Target, an enoyl-CoA hydratase/isomerase from Pseudomonadota: MRALANATVTIVAAVNGKAVGIGTTMLLHCDHVLLADDAQLITPFVNLALVPEAASSYLLPLTIGHVKAFEMFALGDPVDAATAVSWGVANRVVPAATLREEAQHVAERFASKPVGSLTAMKRLMRDAARITDQVNSERFIFRKRLKSAEAKEAFAAFADKRKPDFTKISG

Starting binder, a 71-residue minibinder: SLEEVADEIVEIFRERFEELGELSRVYVYLVYRDDQPNLLIMDISDEDESEDYEEEVLSDGRVRVVRLPDR

Folding the sequences together gives this model.
Amino acid sequence: MRALANATVTIVAAVNGKAVGIGTTMLLHCDHVLLADDAQLITPFVNLALVPEAASSYLLPLTIGHVKAFEMFALGDPVDAATAVSWGVANRVVPAATLREEAQHVAERFASKPVGSLTAMKRLMRDAARITDQVNSERFIFRKRLKSAEAKEAFAAFADKRKPDFTKISG
Amino acid sequence: SLEEVADEIVEIFRERFEELGELSRVYVYLVYRDDQPNLLIMDISDEDESEDYEEEVLSDGRVRVVRLPDR
């Protein structure tokens, strides 16, 4: 995460279909995000008794506000492309058939701009130290959650194709 | 550098695949202008589009594909 947190290169993301876990939280490190009309953003961390990653516990509330971020993380319900745009997680919804072409087109527009200015501007907009600190906090907790009784139940339920039961587990 | 960022993105997705069996795939393209890397395009998909290539240069945008998780 260190190189990504400090990155001043312009990053354009194009999402087709389901973006799950890191596939969604990585978008918070991108500078322009295009979603195919069928795209869904899914953050399953809490459903697996884990915690968010990639500094998303800081970046997602920063982007969409606490209450929407809490719901998205806690419930893990898919966020459709139009909703993601309305919340400011993405720039545009485009037809899936033209997604790659649209991504290339916008990338070429950025490439025609003064790279020194884009670099300096992104450095001003991104708090790399804060992002790095959050990643470290998340990673420590995430590895502890992986060993928890709740995570064991969540993964077992997933493997067994059943609903997990957390009501008799102390954490 | 841009290459370090691209490599880190791919490694993060690979690590998550090893830990959790992530469904999302990532392809990272390096866009060059006059033989200098300029920006990244990141394609994220739930379909397995990975192939056994280490690097690919596409069109005059000089996009480079970085291989997805090692199997």

The binder's second strand pairs, backbone to backbone, with the target's Thr10, Val12, Ala14 and Asn16. Its first helix lies against the target's N-terminus and a helical patch formed by Ile22, Gly23 and Met26. Every structure and binding effect here, however plausible, is computed rather than measured. Each step tests one binder mutation against the baseline, the best design so far.

## Step 1: Phe13

Does Phe13 to Gln weaken or strengthen predicted binding?

Result: It weakens it. Phe13, on the first helix, rests against the target's Ile22, Gly23 and Met26. With Gln, the binder cannot be placed reliably, so the new contacts are unknown. A polar amide is probably a poor cover for this nonpolar patch. The baseline keeps Phe13.

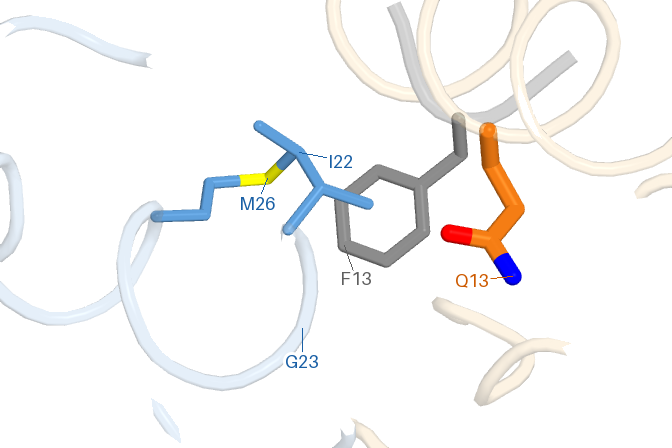
Phe13 to Gln beside target Ile22, Gly23 and Met26, with the old side chain gray, the new one orange and the target's residues blue. These views use one predicted model apiece and draw its polar contacts as dashes; the text counts only contacts that most of the models share.

## Step 2: Asn38

Gain, loss or no change in predicted binding from Asn38 to Gly?

Result: Essentially no change. Asn38, in the loop before the second strand, touches target Ala111, whereas Gly only grazes target Val9. Binder Val5 also loses contact with Val9, and binder Ser24 loses its hydrogen bond to target Lys18. The Asn side chain seems dispensable, but the mutation is not kept.

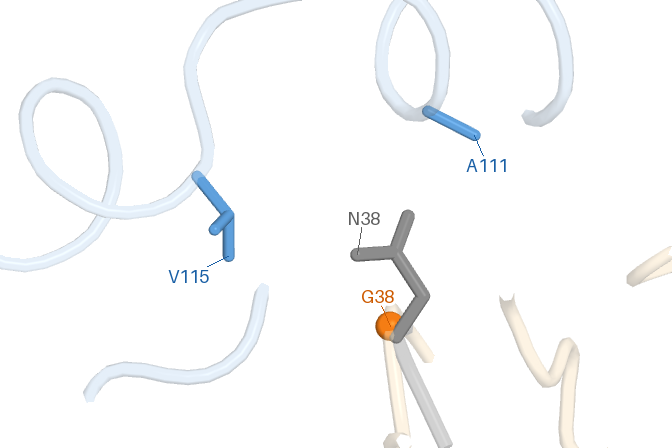
Asn38 to Gly, with target Ala111 and Val115.

## Step 3: Met42

Can Met42 to Lys be regarded as beneficial for engaging the target?

Result: No, it is predicted to be highly detrimental. Met42 makes two of the strand's backbone pairings, with target Val12 and Ala14, while its side chain reaches target Met26 and Cys30. The Lys variant has no convincing bound arrangement. Lys is similarly long and flexible, so the likely cost is burying a charge among nonpolar groups. Met42 stays.

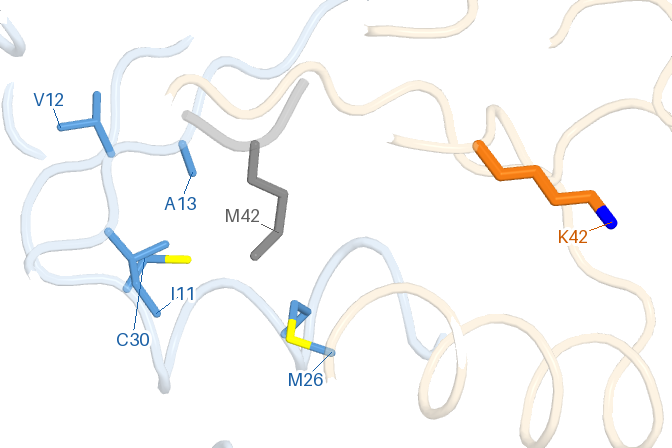
Met42 to Lys, laid onto the earlier design's pose, with target Ile11, Val12, Ala13, Met26 and Cys30.

## Step 4: Ser45

How would you characterise the impact of Ser45 to Thr on the bound state?

Result: The modelled bound state is stabilised. Ser45, at the end of the second strand, only brushes target Asn16 and Lys18. Thr forms a hydrogen bond to Asn16, although binder Ser24 loses its bond to Lys18. Thr keeps the hydroxyl and adds a branch that favours strand geometry, which may hold it in position. Thr45 enters the baseline.

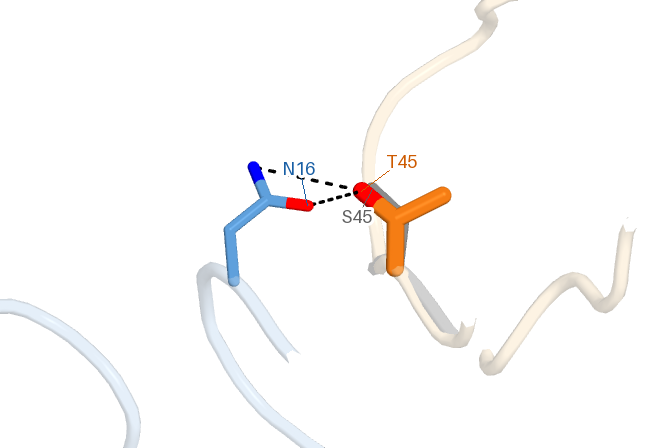
Ser45 to Thr, with target Asn16.

## Step 5: Ser24

Does Ser24 to Thr weaken or strengthen binding in the model?

Result: Neither; it holds about steady. Both residues hydrogen-bond from this loop to the backbone of target Val20. Thr adds a contact with target Gly23, apparently too small a gain to matter. The baseline retains Ser24.

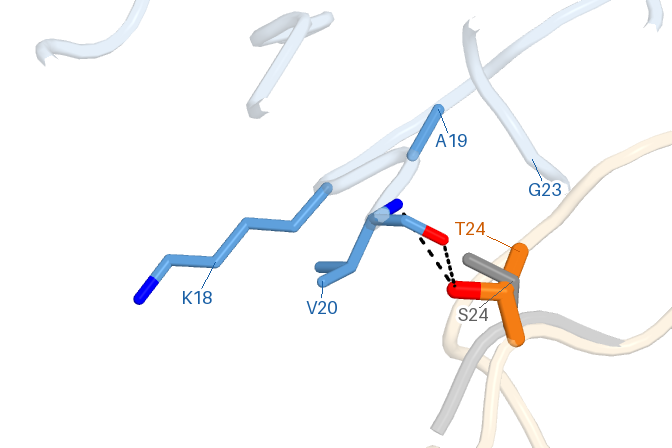
Ser24 to Thr, with target Lys18, Ala19, Val20 and Gly23.

## Step 6: Leu40

Gain, loss or no change expected from Leu40 to Asn?

Result: A large predicted loss. Leu40 pairs its backbone with target Thr10 and Val12 and lays its side chain against target Ile11. With Asn, no dependable complex emerges. Asn is close to Leu in size but polar and less suited to strands, so it may upset both packing and pairing. Leu40 remains.

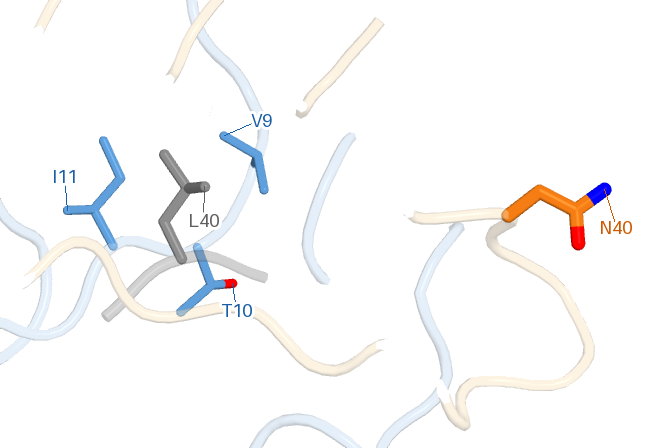
Leu40 to Asn, laid onto the earlier design's pose, with target Val9, Thr10 and Ile11.

## Step 7: Val26

Is Val26 to Ser beneficial for engaging the target?

Result: Yes, it is predicted to be beneficial. Val26 sits in a loop without a consistent target contact, and Ser lightly touches target Lys18, Ala19 and Val20. A small polar residue may suit this edge better, but contacts also shift elsewhere. Binder Glu15 gains salt bridges to target Arg139 and Arg143, while binder Ser24 and Arg33 lose hydrogen bonds, so the cause is uncertain. Ser26 joins the baseline.

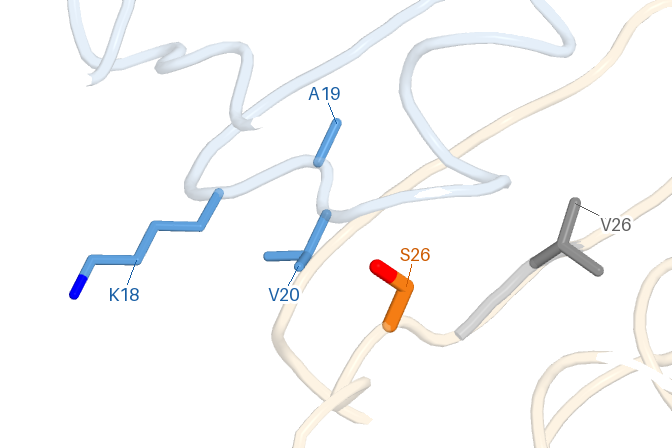
Val26 to Ser, with the old binder laid onto the new pose, beside target Lys18, Ala19 and Val20.

## Step 8: Phe13

What is the impact of Phe13 to Met on the bound state?

Result: The computed bound state is largely unaltered. Of Phe's three target partners, Met keeps Ile22 but gives up Gly23 and Met26. Binder Ile12 also leaves Met26, while binder Glu19 meets target Leu146. Unlike Gln, Met is nonpolar, which may be why it is tolerated. Phe13 stays in place.

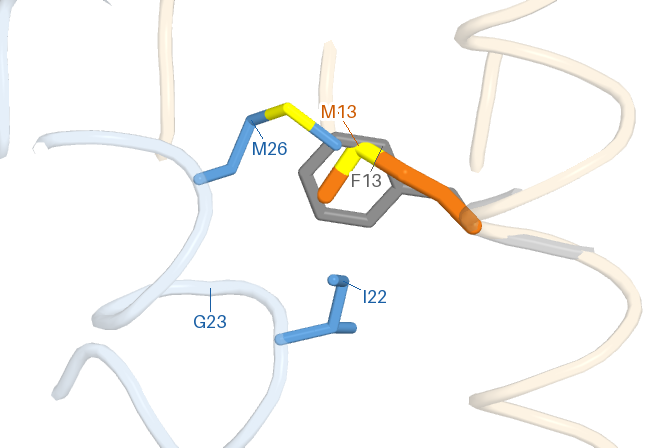
Phe13 to Met, with target Ile22, Gly23 and Met26.

## Step 9: Asp46

Does Asp46 to Leu weaken or strengthen predicted binding?

Result: It weakens it. Asp46, just past the second strand, touches target Gly17 and hydrogen-bonds to the backbone of target Lys18. Leu lies against Lys18 but has no polar side-chain group to replace that bond, a plausible reason for the decline. Binder Glu15 also loses its salt bridge to target Arg139. Asp46 is retained.

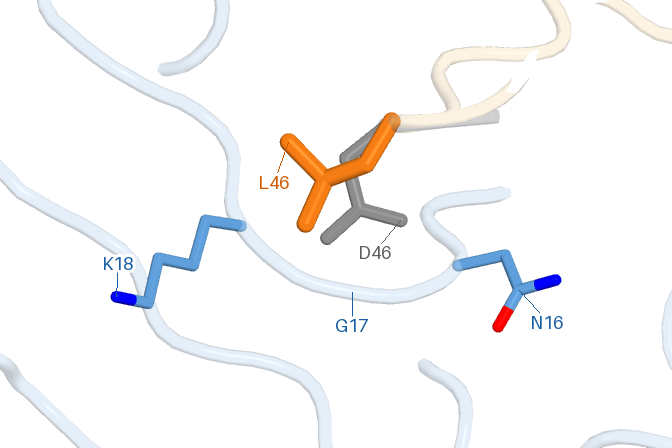
Asp46 to Leu, with target Asn16, Gly17 and Lys18.

## Step 10: Ile44

Gain, loss or no change in modelled binding from Ile44 to Tyr?

Result: No real change. Ile44, in the second strand, contacts target Val15 and Gly23. Tyr keeps both, reaches target Ala19 and Leu27, and hydrogen-bonds to the Gly23 backbone. However, target Asn16 loses both its backbone pairing with this position and its bond to binder Thr45. The extra packing seems to be offset by a looser strand end. The baseline keeps Ile44.

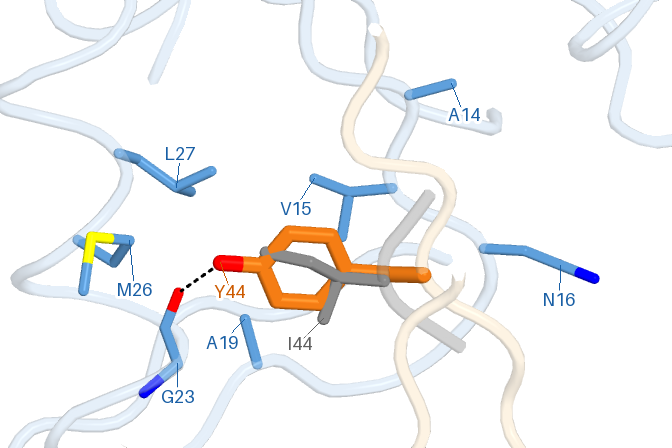
Ile44 to Tyr, with target Ala14, Val15, Asn16, Ala19, Gly23, Met26 and Leu27.

## Step 11: Glu22

Can the binder's Glu22 to Ile be counted as beneficial?

Result: No, it is predicted to be inconsequential. In the loop after the first helix, Glu22 skims target Phe158, and Ile settles against that ring. The nonpolar pairing is chemically sensible, but neighbouring binder Leu23 loses contact with target Phe155, so one contact may simply replace another. The mutation is set aside.

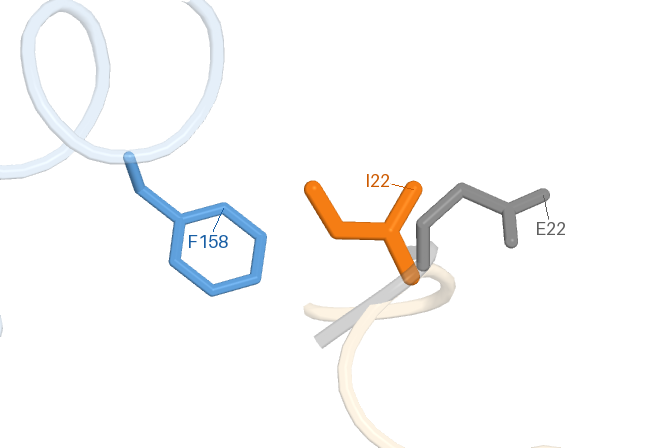
Glu22 to Ile, with target Phe158.

## Step 12: Glu19

How does Glu19 to Ala affect the bound state?

Result: The bound state is predicted to be stabilised. Glu19, late in the first helix, forms a salt bridge with target Arg139, whereas Ala makes no lasting contact. Binder Glu15 loses its salt bridges too. In exchange, binder Arg16 no longer sits close to the like-charged Arg139, and binder Ser26 hydrogen-bonds to the backbone of target Lys18. Reduced repulsion and the helix preference of Ala may outweigh the lost bridges. Ala19 is carried forward.

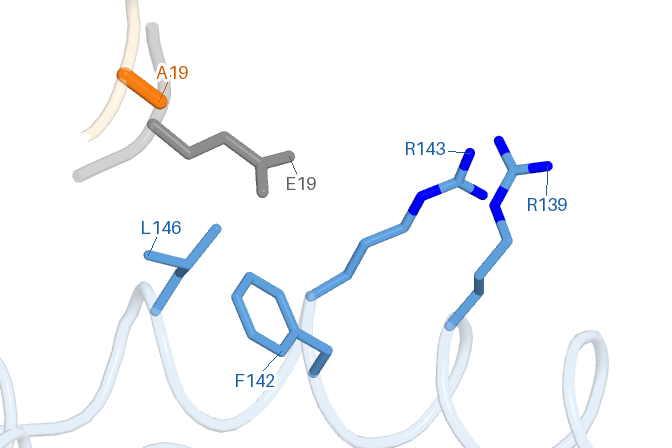
Glu19 to Ala, with target Arg139, Phe142, Arg143 and Leu146.

## Step 13: Met42

Does Met42 to Ile weaken or strengthen expected binding?

Result: Neither; it stays about level. Ile preserves the backbone pairing with target Val12 and Ala14 and the contacts with target Ile11 and Met26, losing only Cys30. Set beside the Lys result, this suggests that nonpolar character matters more here than exact shape. Met42 remains in the baseline.

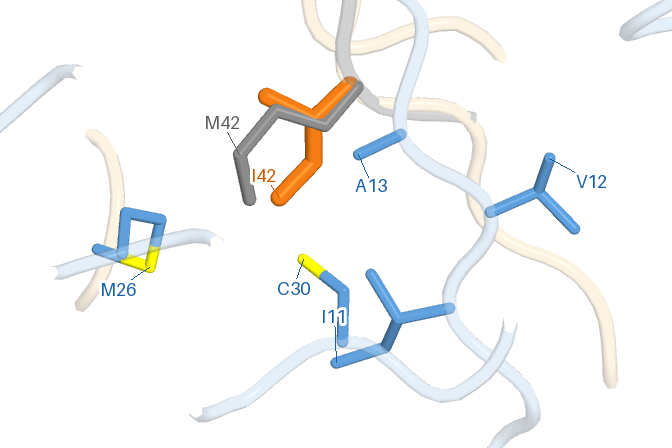
Met42 to Ile, with target Ile11, Val12, Ala13, Met26 and Cys30.

## Step 14: Leu68

Gain, loss or no change from Leu68 to Lys?

Result: A loss in predicted binding. Leu68, in the binder's tail, scarcely reaches target Gln104, and Lys has no regular partner, so direct contacts explain little. Among other shifts, binder Arg71 loses its salt bridge to target Glu108, and binder Thr45 its bond to target Asn16. Leu may help hold the tail in place, and it is kept.

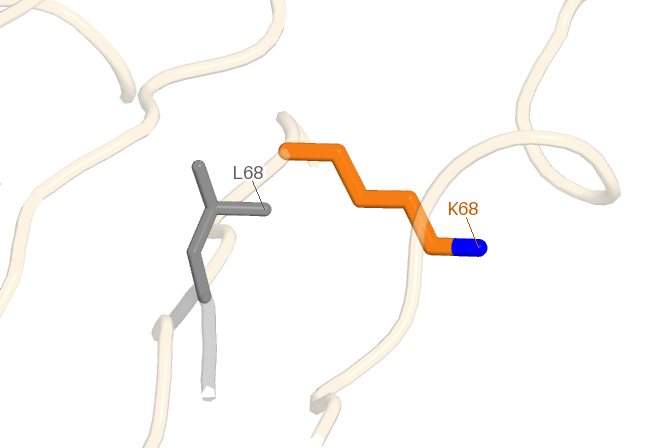
Leu68 to Lys, with the old binder laid onto the new pose and no target residue close enough to be drawn.

## Step 15: Phe13

Is Phe13 to Leu beneficial for engaging the target?

Result: No, the prediction is that it is detrimental. Like Phe in this baseline, Leu touches target Ile22 and Met26. Binder Ile12 loses contact with Met26, but that also happens with the tolerated Met13, so the contacts do not explain the difference. Perhaps shorter, branched Leu fits the patch less well than a ring or a flexible chain. Phe13 stays.

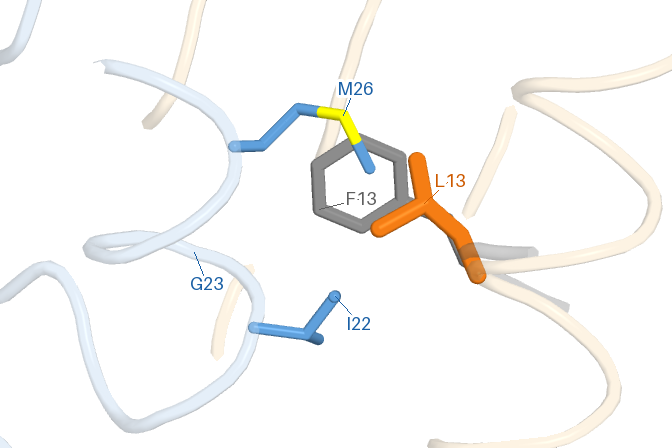
Phe13 to Leu, with target Ile22, Gly23 and Met26.

## Step 16: Leu40

How would you characterise the impact of Leu40 to Val on the bound state?

Result: The modelled bound state is destabilised. Val keeps the backbone pairing with target Thr10 and Val12 and touches target Ile11, so nothing obvious is lost locally. Further away, binder Thr45 and Ser26 lose hydrogen bonds, though binder Asp46 gains one. With the larger setback from Asn, this suggests that both the shape and the nonpolar character of Leu matter. Leu40 is retained.

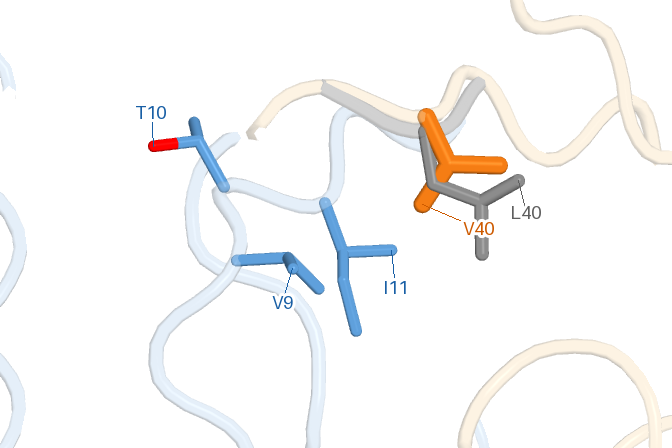
Leu40 to Val, with target Val9, Thr10 and Ile11.

## The final design

The best design carries Ser45 to Thr, Val26 to Ser and Glu19 to Ala. Its predicted binding is far better than that of the starting binder, and its interface is modelled with confidence.

Final binder: SLEEVADEIVEIFRERFEALGELSRSYVYLVYRDDQPNLLIMDITDEDESEDYEEEVLSDGRVRVVRLPDR

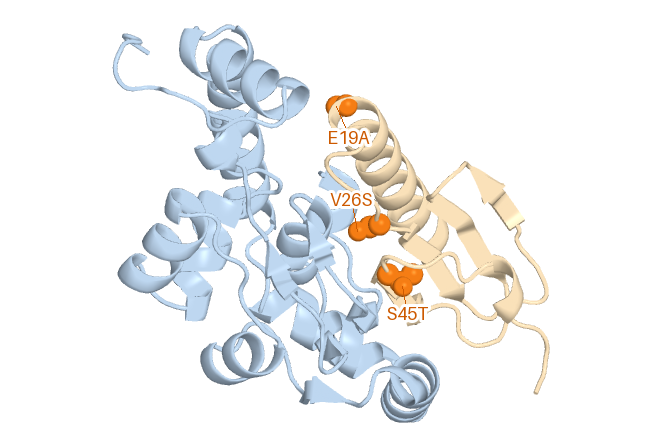
The whole final complex, with the target pale blue, the binder pale orange and the side chains that differ from the start as orange spheres.

## What this target wants

The predictions favour a binder strand paired along target Thr10 to Asn16, with nonpolar side chains on it: Leu at binder position 40, Met or Ile at 42, and Ile or Tyr at 44. On the binder's helix, they favour Phe or Met at 13, facing the target patch around Ile22. Binder Glu8 bonding to the target's N-terminal backbone and Arg16 pairing with target Glu53 appear in both the starting and final models, though neither is tested.

Around target Asn16 to Lys18, the predictions favour small hydrogen-bonding residues: Thr45, Ser26 and Asp46 on the binder. They also prefer Ala to Glu at binder position 19, despite the salt bridge given up.

They argue against Gln at 13, Asn at 40 and Lys at 42, where polarity or charge meets nonpolar surface. Hydrophobicity alone is not enough, since Leu at 13 and Val at 40 also lower predicted binding, as do Leu at 46 and Lys at 68. Extra packing from positions 22, 24 and 44 brings no clear computed gain.